Substitutions in a nanobody modelled against a staphylococcal Cna B-type domain

A loop glycine, with no side chain to shield its backbone, marks this site on the Cna B-type domain-containing protein of Staphylococcus aureus. Threonine-rich strands lie nearby. All structures and binding outcomes here come from computed models of the interface, not from measurement.

Target sequence: TTDINGTTITNKYTPRETAATVTKNWDDNNNQDGKRPTEIKVELYQDGKSTGKTAILNESNNWTHTWTGLDEKAKGQQVKYTVDELTKVNCYTTHVDNNDMGNLIVTNKYTPEKPNKPIYPENPKD

Starting nanobody: QVQLQESGGGLVQAGGSLRLSCAASGSISSFSLAGWYRQAPGKQREFVAISPNGETYYAGSVKGRFTISRDNAKNTVYLQMNSLEPEDTAVYYCNVNVRGKQYWGQGTQVTVSA

In silico complex, binder last:
Amino acid sequence: TTDINGTTITNKYTPRETAATVTKNWDDNNNQDGKRPTEIKVELYQDGKSTGKTAILNESNNWTHTWTGLDEKAKGQQVKYTVDELTKVNCYTTHVDNNDMGNLIVTNKYTPEKPNKPIYPENPKD
Amino acid sequence: QVQLQESGGGLVQAGGSLRLSCAASGSISSFSLAGWYRQAPGKQREFVAISPNGETYYAGSVKGRFTISRDNAKNTVYLQMNSLEPEDTAVYYCNVNVRGKQYWGQGTQVTVSA
């Protein structure tokens, strides 16, 4: 019969499924300062709404994960899948390429904080 | 530094078959992810088949009809397309990911007539 889920699924036939793959890219000169974490967590979104599906990316899975069994369309419209990084990684700036759901890319670029003598915490810009 | 060239597209009647090839040139030893995508006029590019870490996954609309494969000695990725339908008409692109960098081919047109 019917299962409860937190997102409205408009059709129980599950007529066609698709997949999305995320890859983590580190732009940190091969971890030159040793600040790279050993893992990060990402979350999959469907048309901007959380799916609750997450993945841990690390060396053991080559910083890659694939979600399968995803709906290809909702309400007759092509579904757009995107990712976001849930892990905050100090000294890195995150950029996400969400253009192709079979090849989503999360890049953390090493951007250490500039040395600054704190007279006042007025440096939120960079 | 890495270039991809698709071939094998063309015009085919519904029910027919085509085999697409994507030859990579340049200095590459392996792909961590290889895949085929397609874009029909007026639509967003969509995933067709992907092969992360040697596994294979297919979009539901092509599962059972299309097969992705690769020949590592030739750095070539293939898409065997059987039982083609007019809805498969699109420009097909191959994509590879080498150590976090993605590369795309120029695309090859596949047209399936009723």

Numbering is sequential along each chain, not by an antibody scheme. Initially, the binder's framework Tyr37 and Phe47 rest against that glycine, target Gly102, and binder Arg45 forms a salt bridge with target Asp100. Each mutant is compared with the parent sequence, meaning the best design so far.

(1) Q102Y replaces a CDR3 glutamine that only grazes target Asn103 and Ile105. The mutant is predicted to bind far worse than the parent sequence. No reliable pose emerges, so the cause is uncertain, but a rigid ring may fit poorly where a flexible amide is tolerated.

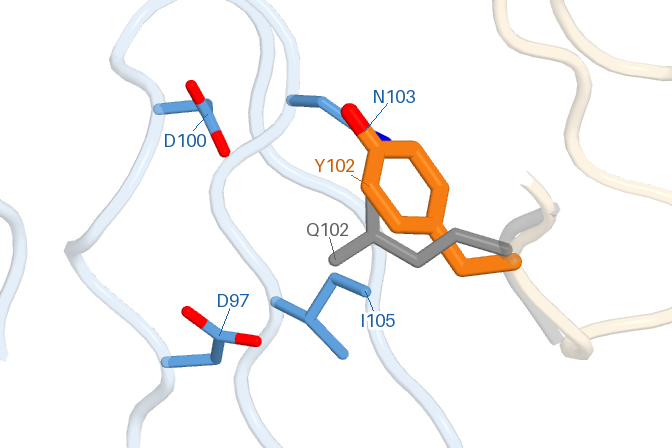
Q102Y is overlaid on the parent pose near target Asn103 and Ile105, with the old side chain gray, the new one orange and target residues blue. Dashes in these pictures mark polar contacts in a single prediction; the discussion ignores those that don't recur across predictions.

(2) N97Y changes a CDR3 asparagine in faint contact with target Thr23. A large loss of predicted binding follows. The model settles on no dependable arrangement, and the asparagine's weak contact does not explain so large an effect.

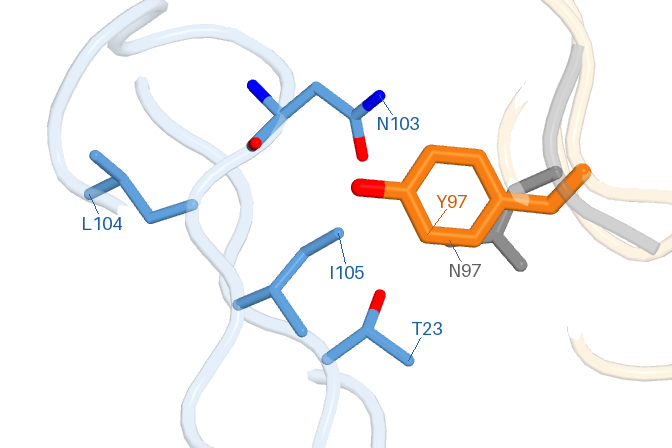
N97Y is overlaid on the parent pose near target Thr23, Asn103 and Ile105.

(3) Y57P removes a CDR2 tyrosine that lies against target Thr66 and Thr68. The modelled complex is less tight than that of the parent sequence, and its geometry is uncertain. Proline probably cannot cover the threonines as a broad ring does, and it also constrains the backbone.

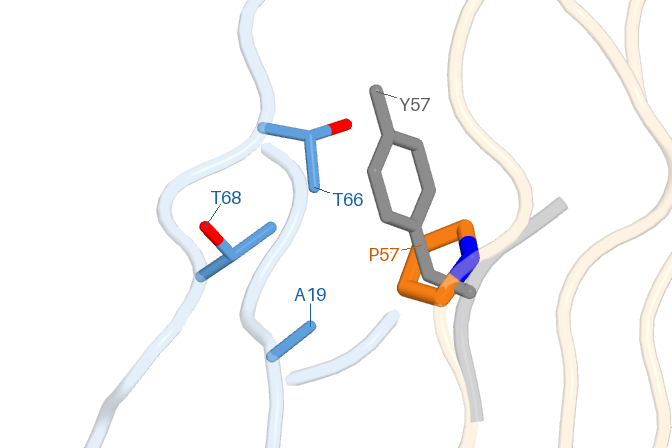
Y57P is overlaid on the parent pose beside target Ala19, Thr66 and Thr68.

(4) N53D puts a negative charge on a CDR2 residue that brushes target Asn61 and Asn62. Binding is expected to decrease. The mutant cannot be placed with confidence; one possible reason is that aspartate lacks the amide's ability to donate hydrogen bonds to this polar loop.

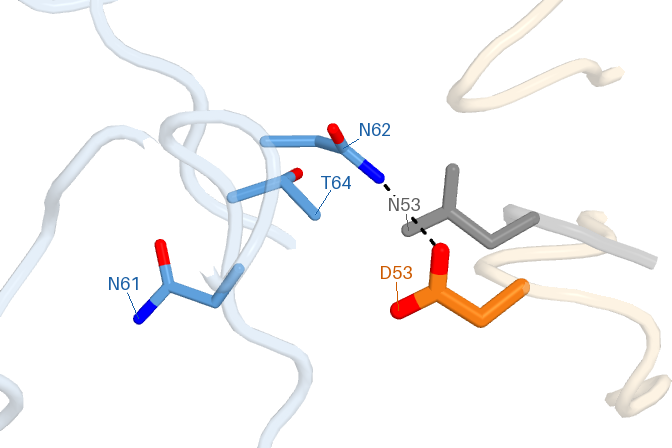
N53D is shown with target Asn61, Asn62 and Thr64.

(5) L33N alters a CDR1 leucine that has no persistent target contact. The predicted verdict is a greatly improved binder, and L33N enters the parent sequence. Asn33 hydrogen-bonds to the backbone of target Gly102. Elsewhere on the binder, Ile50 now meets Gly102, Pro52 meets target Thr21, and Asn53 bonds to the backbone of target Asn61. A small amide suits exposed backbone and appears to help seat CDR2 as well.

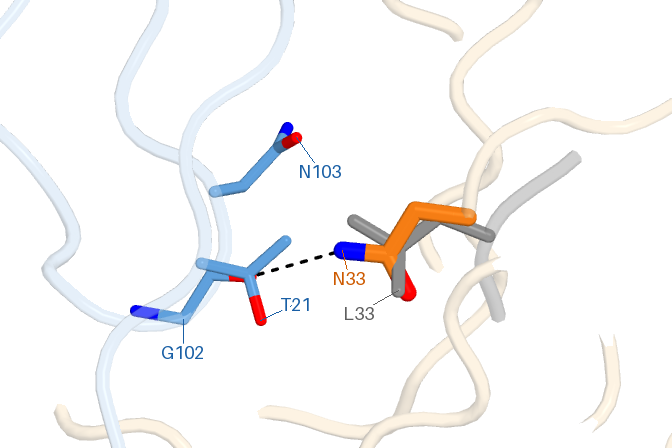
L33N is shown with target Thr21, Gly102 and Asn103.

(6) N97H replaces an asparagine that, in the new parent sequence, lies against target Thr23 and hydrogen-bonds to it and to Asn103. The mutant is computed to be much weaker and has no well-defined pose. With these neighbouring residues, histidine may be unable to reproduce both bonds.

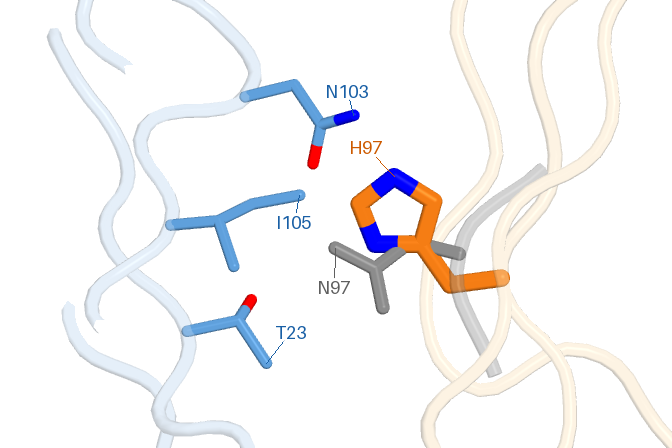
N97H is overlaid on the parent pose near target Thr23, Asn103 and Ile105.

(7) N33I exchanges the CDR1 amide bonded to the backbone of target Gly102 for a branched hydrocarbon. According to the prediction, binding is far worse. The binder shifts, bringing Ile33 against target Thr64. Binder Gln102 and Trp104 gain contacts, but Ile50, Pro52 and Asn95 lose theirs with target Gly102, Thr21 and Asn103, respectively. Like leucine, isoleucine has no side-chain hydrogen bond to offer, which probably explains why both fare worse than asparagine.

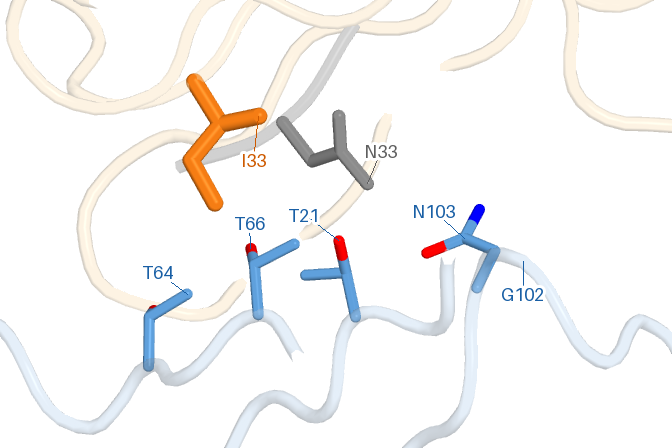
N33I is shown with target Thr21, Thr64 and Gly102.

(8) N53F removes a CDR2 amide that now hydrogen-bonds to target Asn62 and the Asn61 backbone while resting on Thr64. Predicted binding is severely impaired, and no trustworthy pose results. Together with N53D, this suggests that the target loop prefers a small, neutral, polar partner.

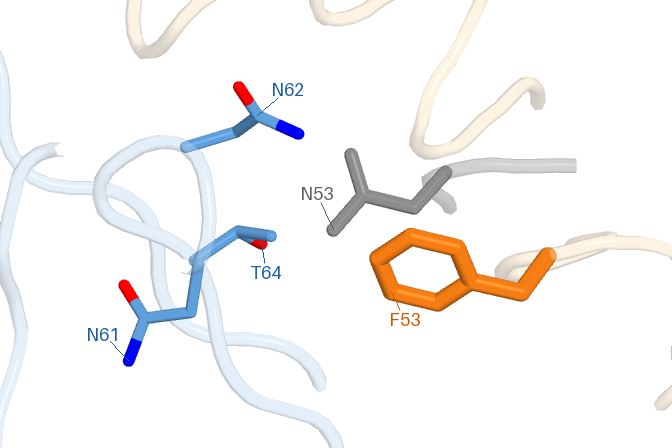
N53F is shown with target Asn61, Asn62 and Thr64.

(9) Y58F deletes the hydroxyl of a CDR2 tyrosine that skims target Glu17 and Thr18. The modelled complex is about as tight as before, and the parent sequence is retained. Phe58 makes no lasting contact, so the hydroxyl seems to contribute little.

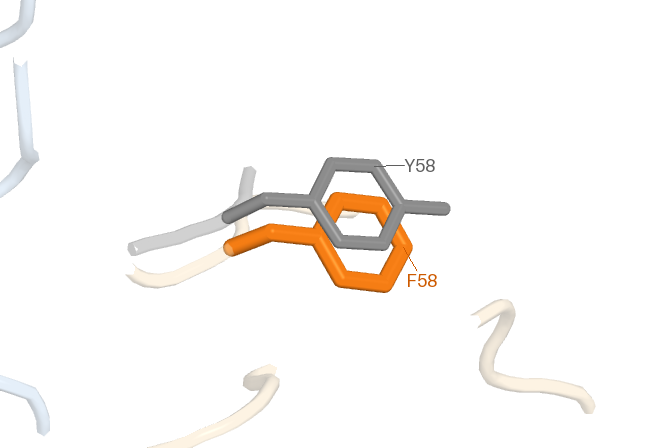
Y58F is shown with no target residue near enough to be drawn.

(10) G100S adds a side chain to a CDR3 glycine in marginal contact with target Thr23, Asn25 and Ile105. Binding is expected to fall relative to the parent sequence. Ser100 only brushes target Asn25 and Trp26, so it may sacrifice glycine's flexibility without securing a firm contact in return.

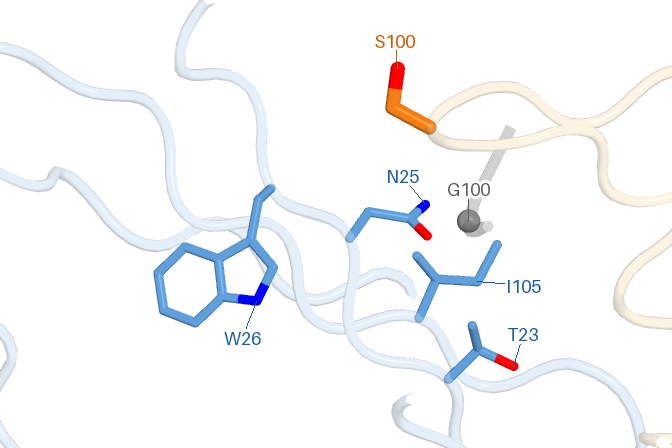
G100S is shown with target Thr23, Asn25, Trp26 and Ile105.

(11) N97D makes an acid of the CDR3 amide bonded to target Thr23 and Asn103. The mutant is predicted to be a much poorer binder. Asp97 loses both bonds and merely grazes target Thr23 and Thr64. Since the size is nearly unchanged, the added charge or missing donor is the likely cause.

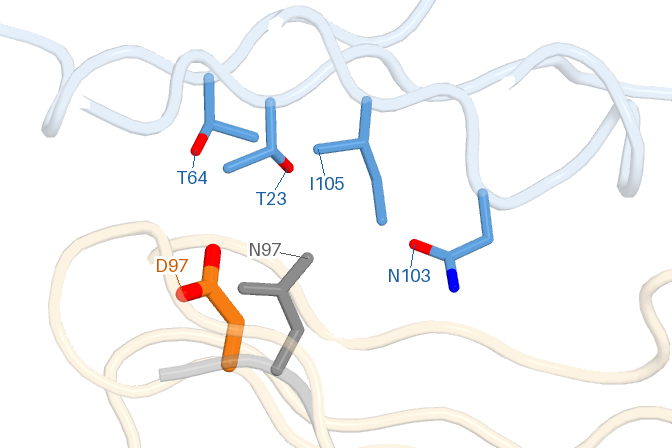
N97D is shown with target Thr23, Thr64 and Asn103.

(12) P52S replaces the CDR2 proline that sits against target Thr21. Computed binding drops sharply. The binder moves, leaving Ser52 just in reach of target Thr64. Binder Asn33 and Ile50 abandon Gly102 for target Thr64 and Thr21, respectively, and Asn97 loses its bond to target Asn103. Binder Glu46 also approaches the like-charged target Glu72. Proline's rigidity may be what keeps CDR2 in register.

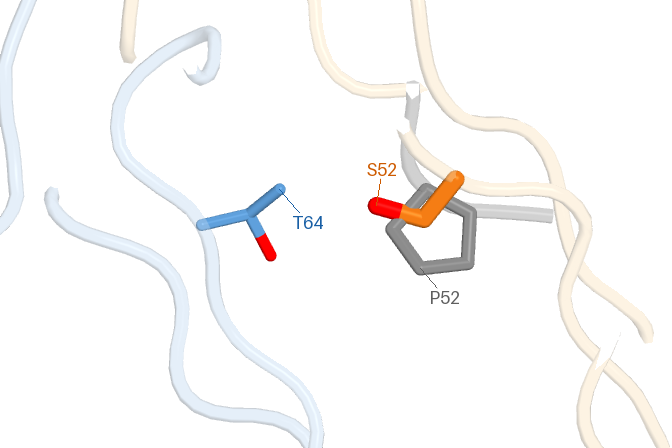
P52S is shown near target Thr64, with the old binder superimposed on the new pose.

(13) P52L puts a larger hydrophobic residue at the same contact with target Thr21. The prediction is for far worse binding than the parent sequence, with no convincing pose. As neither serine nor leucine stands in for proline, its compact ring probably matters more than hydrophobicity alone.

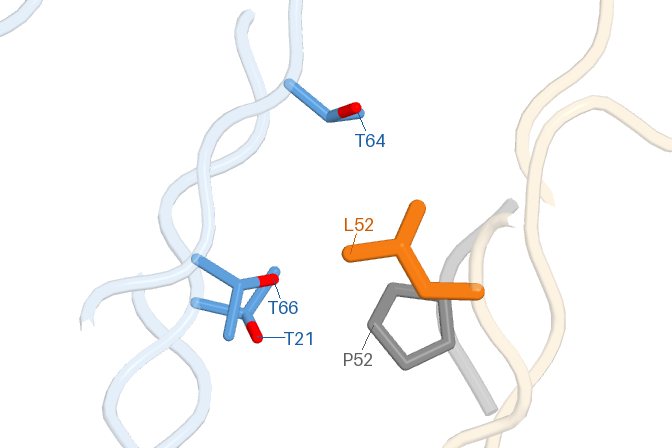
P52L is shown with target Thr21, Thr64 and Thr66.

(14) Y57K swaps the ring covering target Ala19, Thr66 and Thr68 for a flexible, charged chain. The effect on predicted binding is a large impairment. Lys57 scarcely reaches Thr66, and the displaced binder loses the Asn33 and Ile50 contacts with target Gly102 and the Pro52 contact with Thr21. As with Y57P, this patch of small side chains appears to need a broad, flat partner.

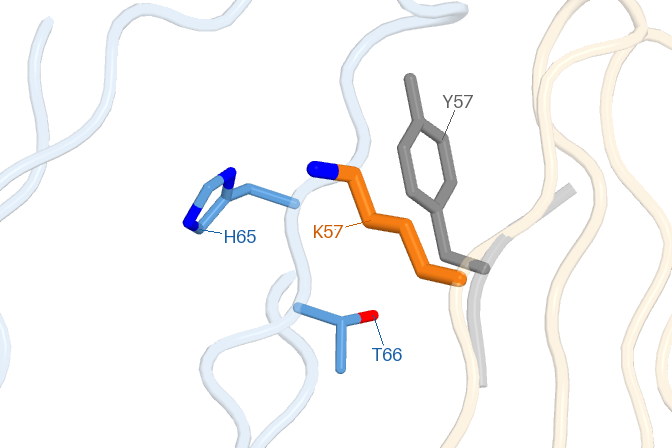
Y57K is shown near target His65 and Thr66, with the old binder superimposed on the new pose.

(15) I50N places an amide where a CDR2 isoleucine leans on target Gly102. The modelled complex is tighter, and I50N joins L33N in the parent sequence. Asn50 hydrogen-bonds to both target Thr21 and the Gly102 backbone. Binder Tyr37 gains a bond to the target Asn103 backbone, while binder Asn53 loses its bond to Asn62. The amide probably helps by linking a strand to the glycine loop through polar groups that isoleucine cannot satisfy.

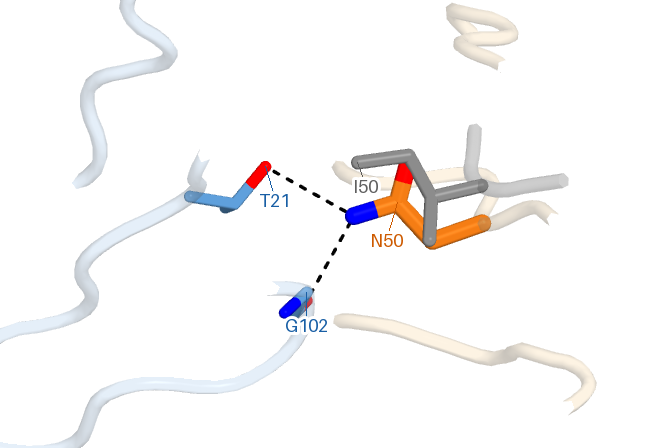
I50N is shown with target Thr21 and Gly102.

(16) N97Y/R99L changes two CDR3 residues: Asn97, now bonded only to target Asn103, and Arg99, which lightly touches target Asn25. Binding is expected to decrease. Tyr97 lies against target Thr23 and Ile105 without the Asn103 bond, and Leu99 has no stable contact. The missing bond may contribute, but the effects of the two substitutions cannot be separated.

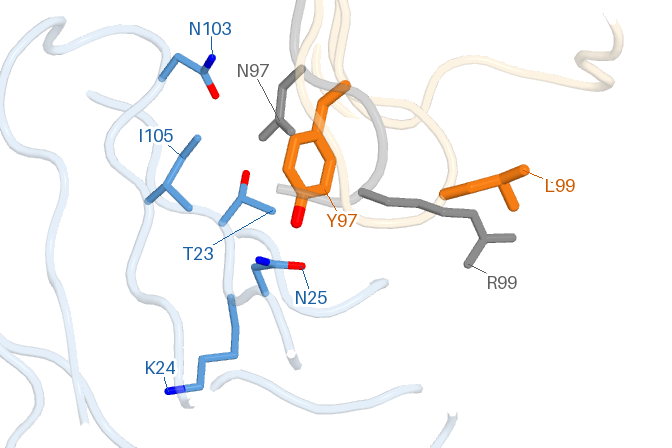
N97Y/R99L is shown with target Thr23, Asn25, Asn103 and Ile105.

(17) N97H/G100Q replaces the same Asn103-bonded asparagine along with the CDR3 glycine that grazes target Asn25 and Ile105. The predicted verdict is an improved binder, and both substitutions are kept. His97 preserves the Asn103 bond and adds packing against Ile105. Gln100 rests on target Asn25, bonds to it through its own backbone, and also bonds to the target Trp26 backbone. Binder Tyr37 trades its Asn103 backbone bond for packing, and Asn33 loses its bond to Gly102. The wider CDR3 contact plausibly outweighs these losses. Neither substitution can take the credit alone: G100Q is never tested singly, and N97H fares badly in mutant 6, which lacks both Asn50 and Gln100.

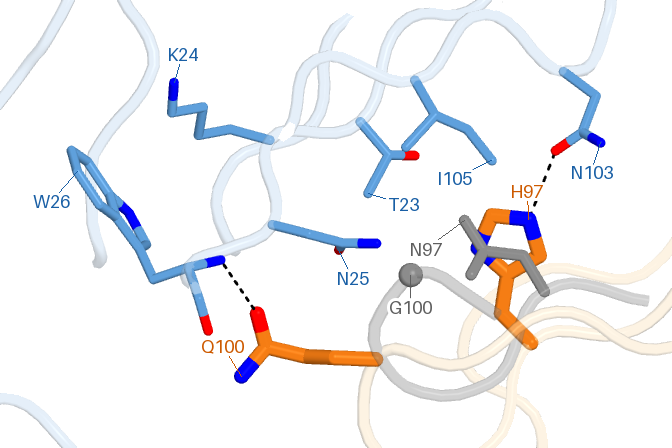
N97H/G100Q is shown with target Asn25, Trp26, Asn103 and Ile105.

The best design overall is L33N/I50N/N97H/G100Q, which has a confidently modelled interface and is predicted to bind far better than the starting nanobody.

Final sequence: QVQLQESGGGLVQAGGSLRLSCAASGSISSFSNAGWYRQAPGKQREFVANSPNGETYYAGSVKGRFTISRDNAKNTVYLQMNSLEPEDTAVYYCNVHVRQKQYWGQGTQVTVSA

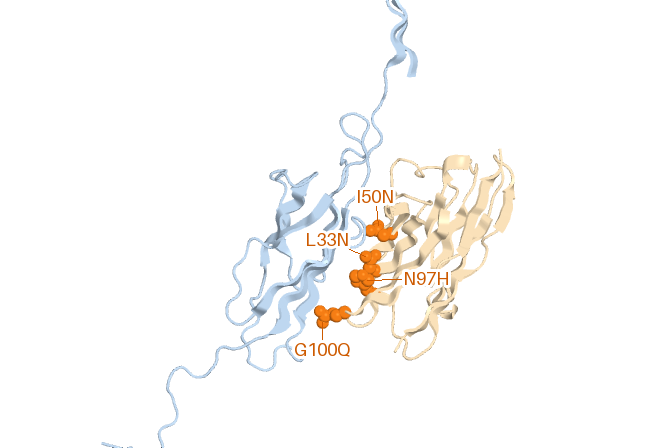
The final complex is shown with the target pale blue, the binder pale orange and the side chains that differ from the start as orange spheres.

For this target, the predictions favor small, neutral amides facing the exposed Gly102 backbone: asparagine at binder position 50 and at 33, although the latter's direct bond is absent from the final model. Binder Tyr37, Phe47 and Arg45 hold the same loop through aromatic packing and a salt bridge to target Asp100, though none is varied here. In CDR2, the models prefer Pro52 against target Thr21, Asn53 beside the Asn61–Asn62 loop, and the broad Tyr57 ring across Ala19, Thr66 and Thr68. In CDR3, they favor hydrogen bonds to target Asn103 from binder positions 95, 97 and 102, with His97 and Gln100 together covering Ile105 and reaching Asn25 and Trp26. They disfavor hydrophobic residues at binder position 33, aspartate at 53 or 97, phenylalanine at 53, tyrosine at 97 or 102, serine at 100, and the tested replacements of Pro52 and Tyr57.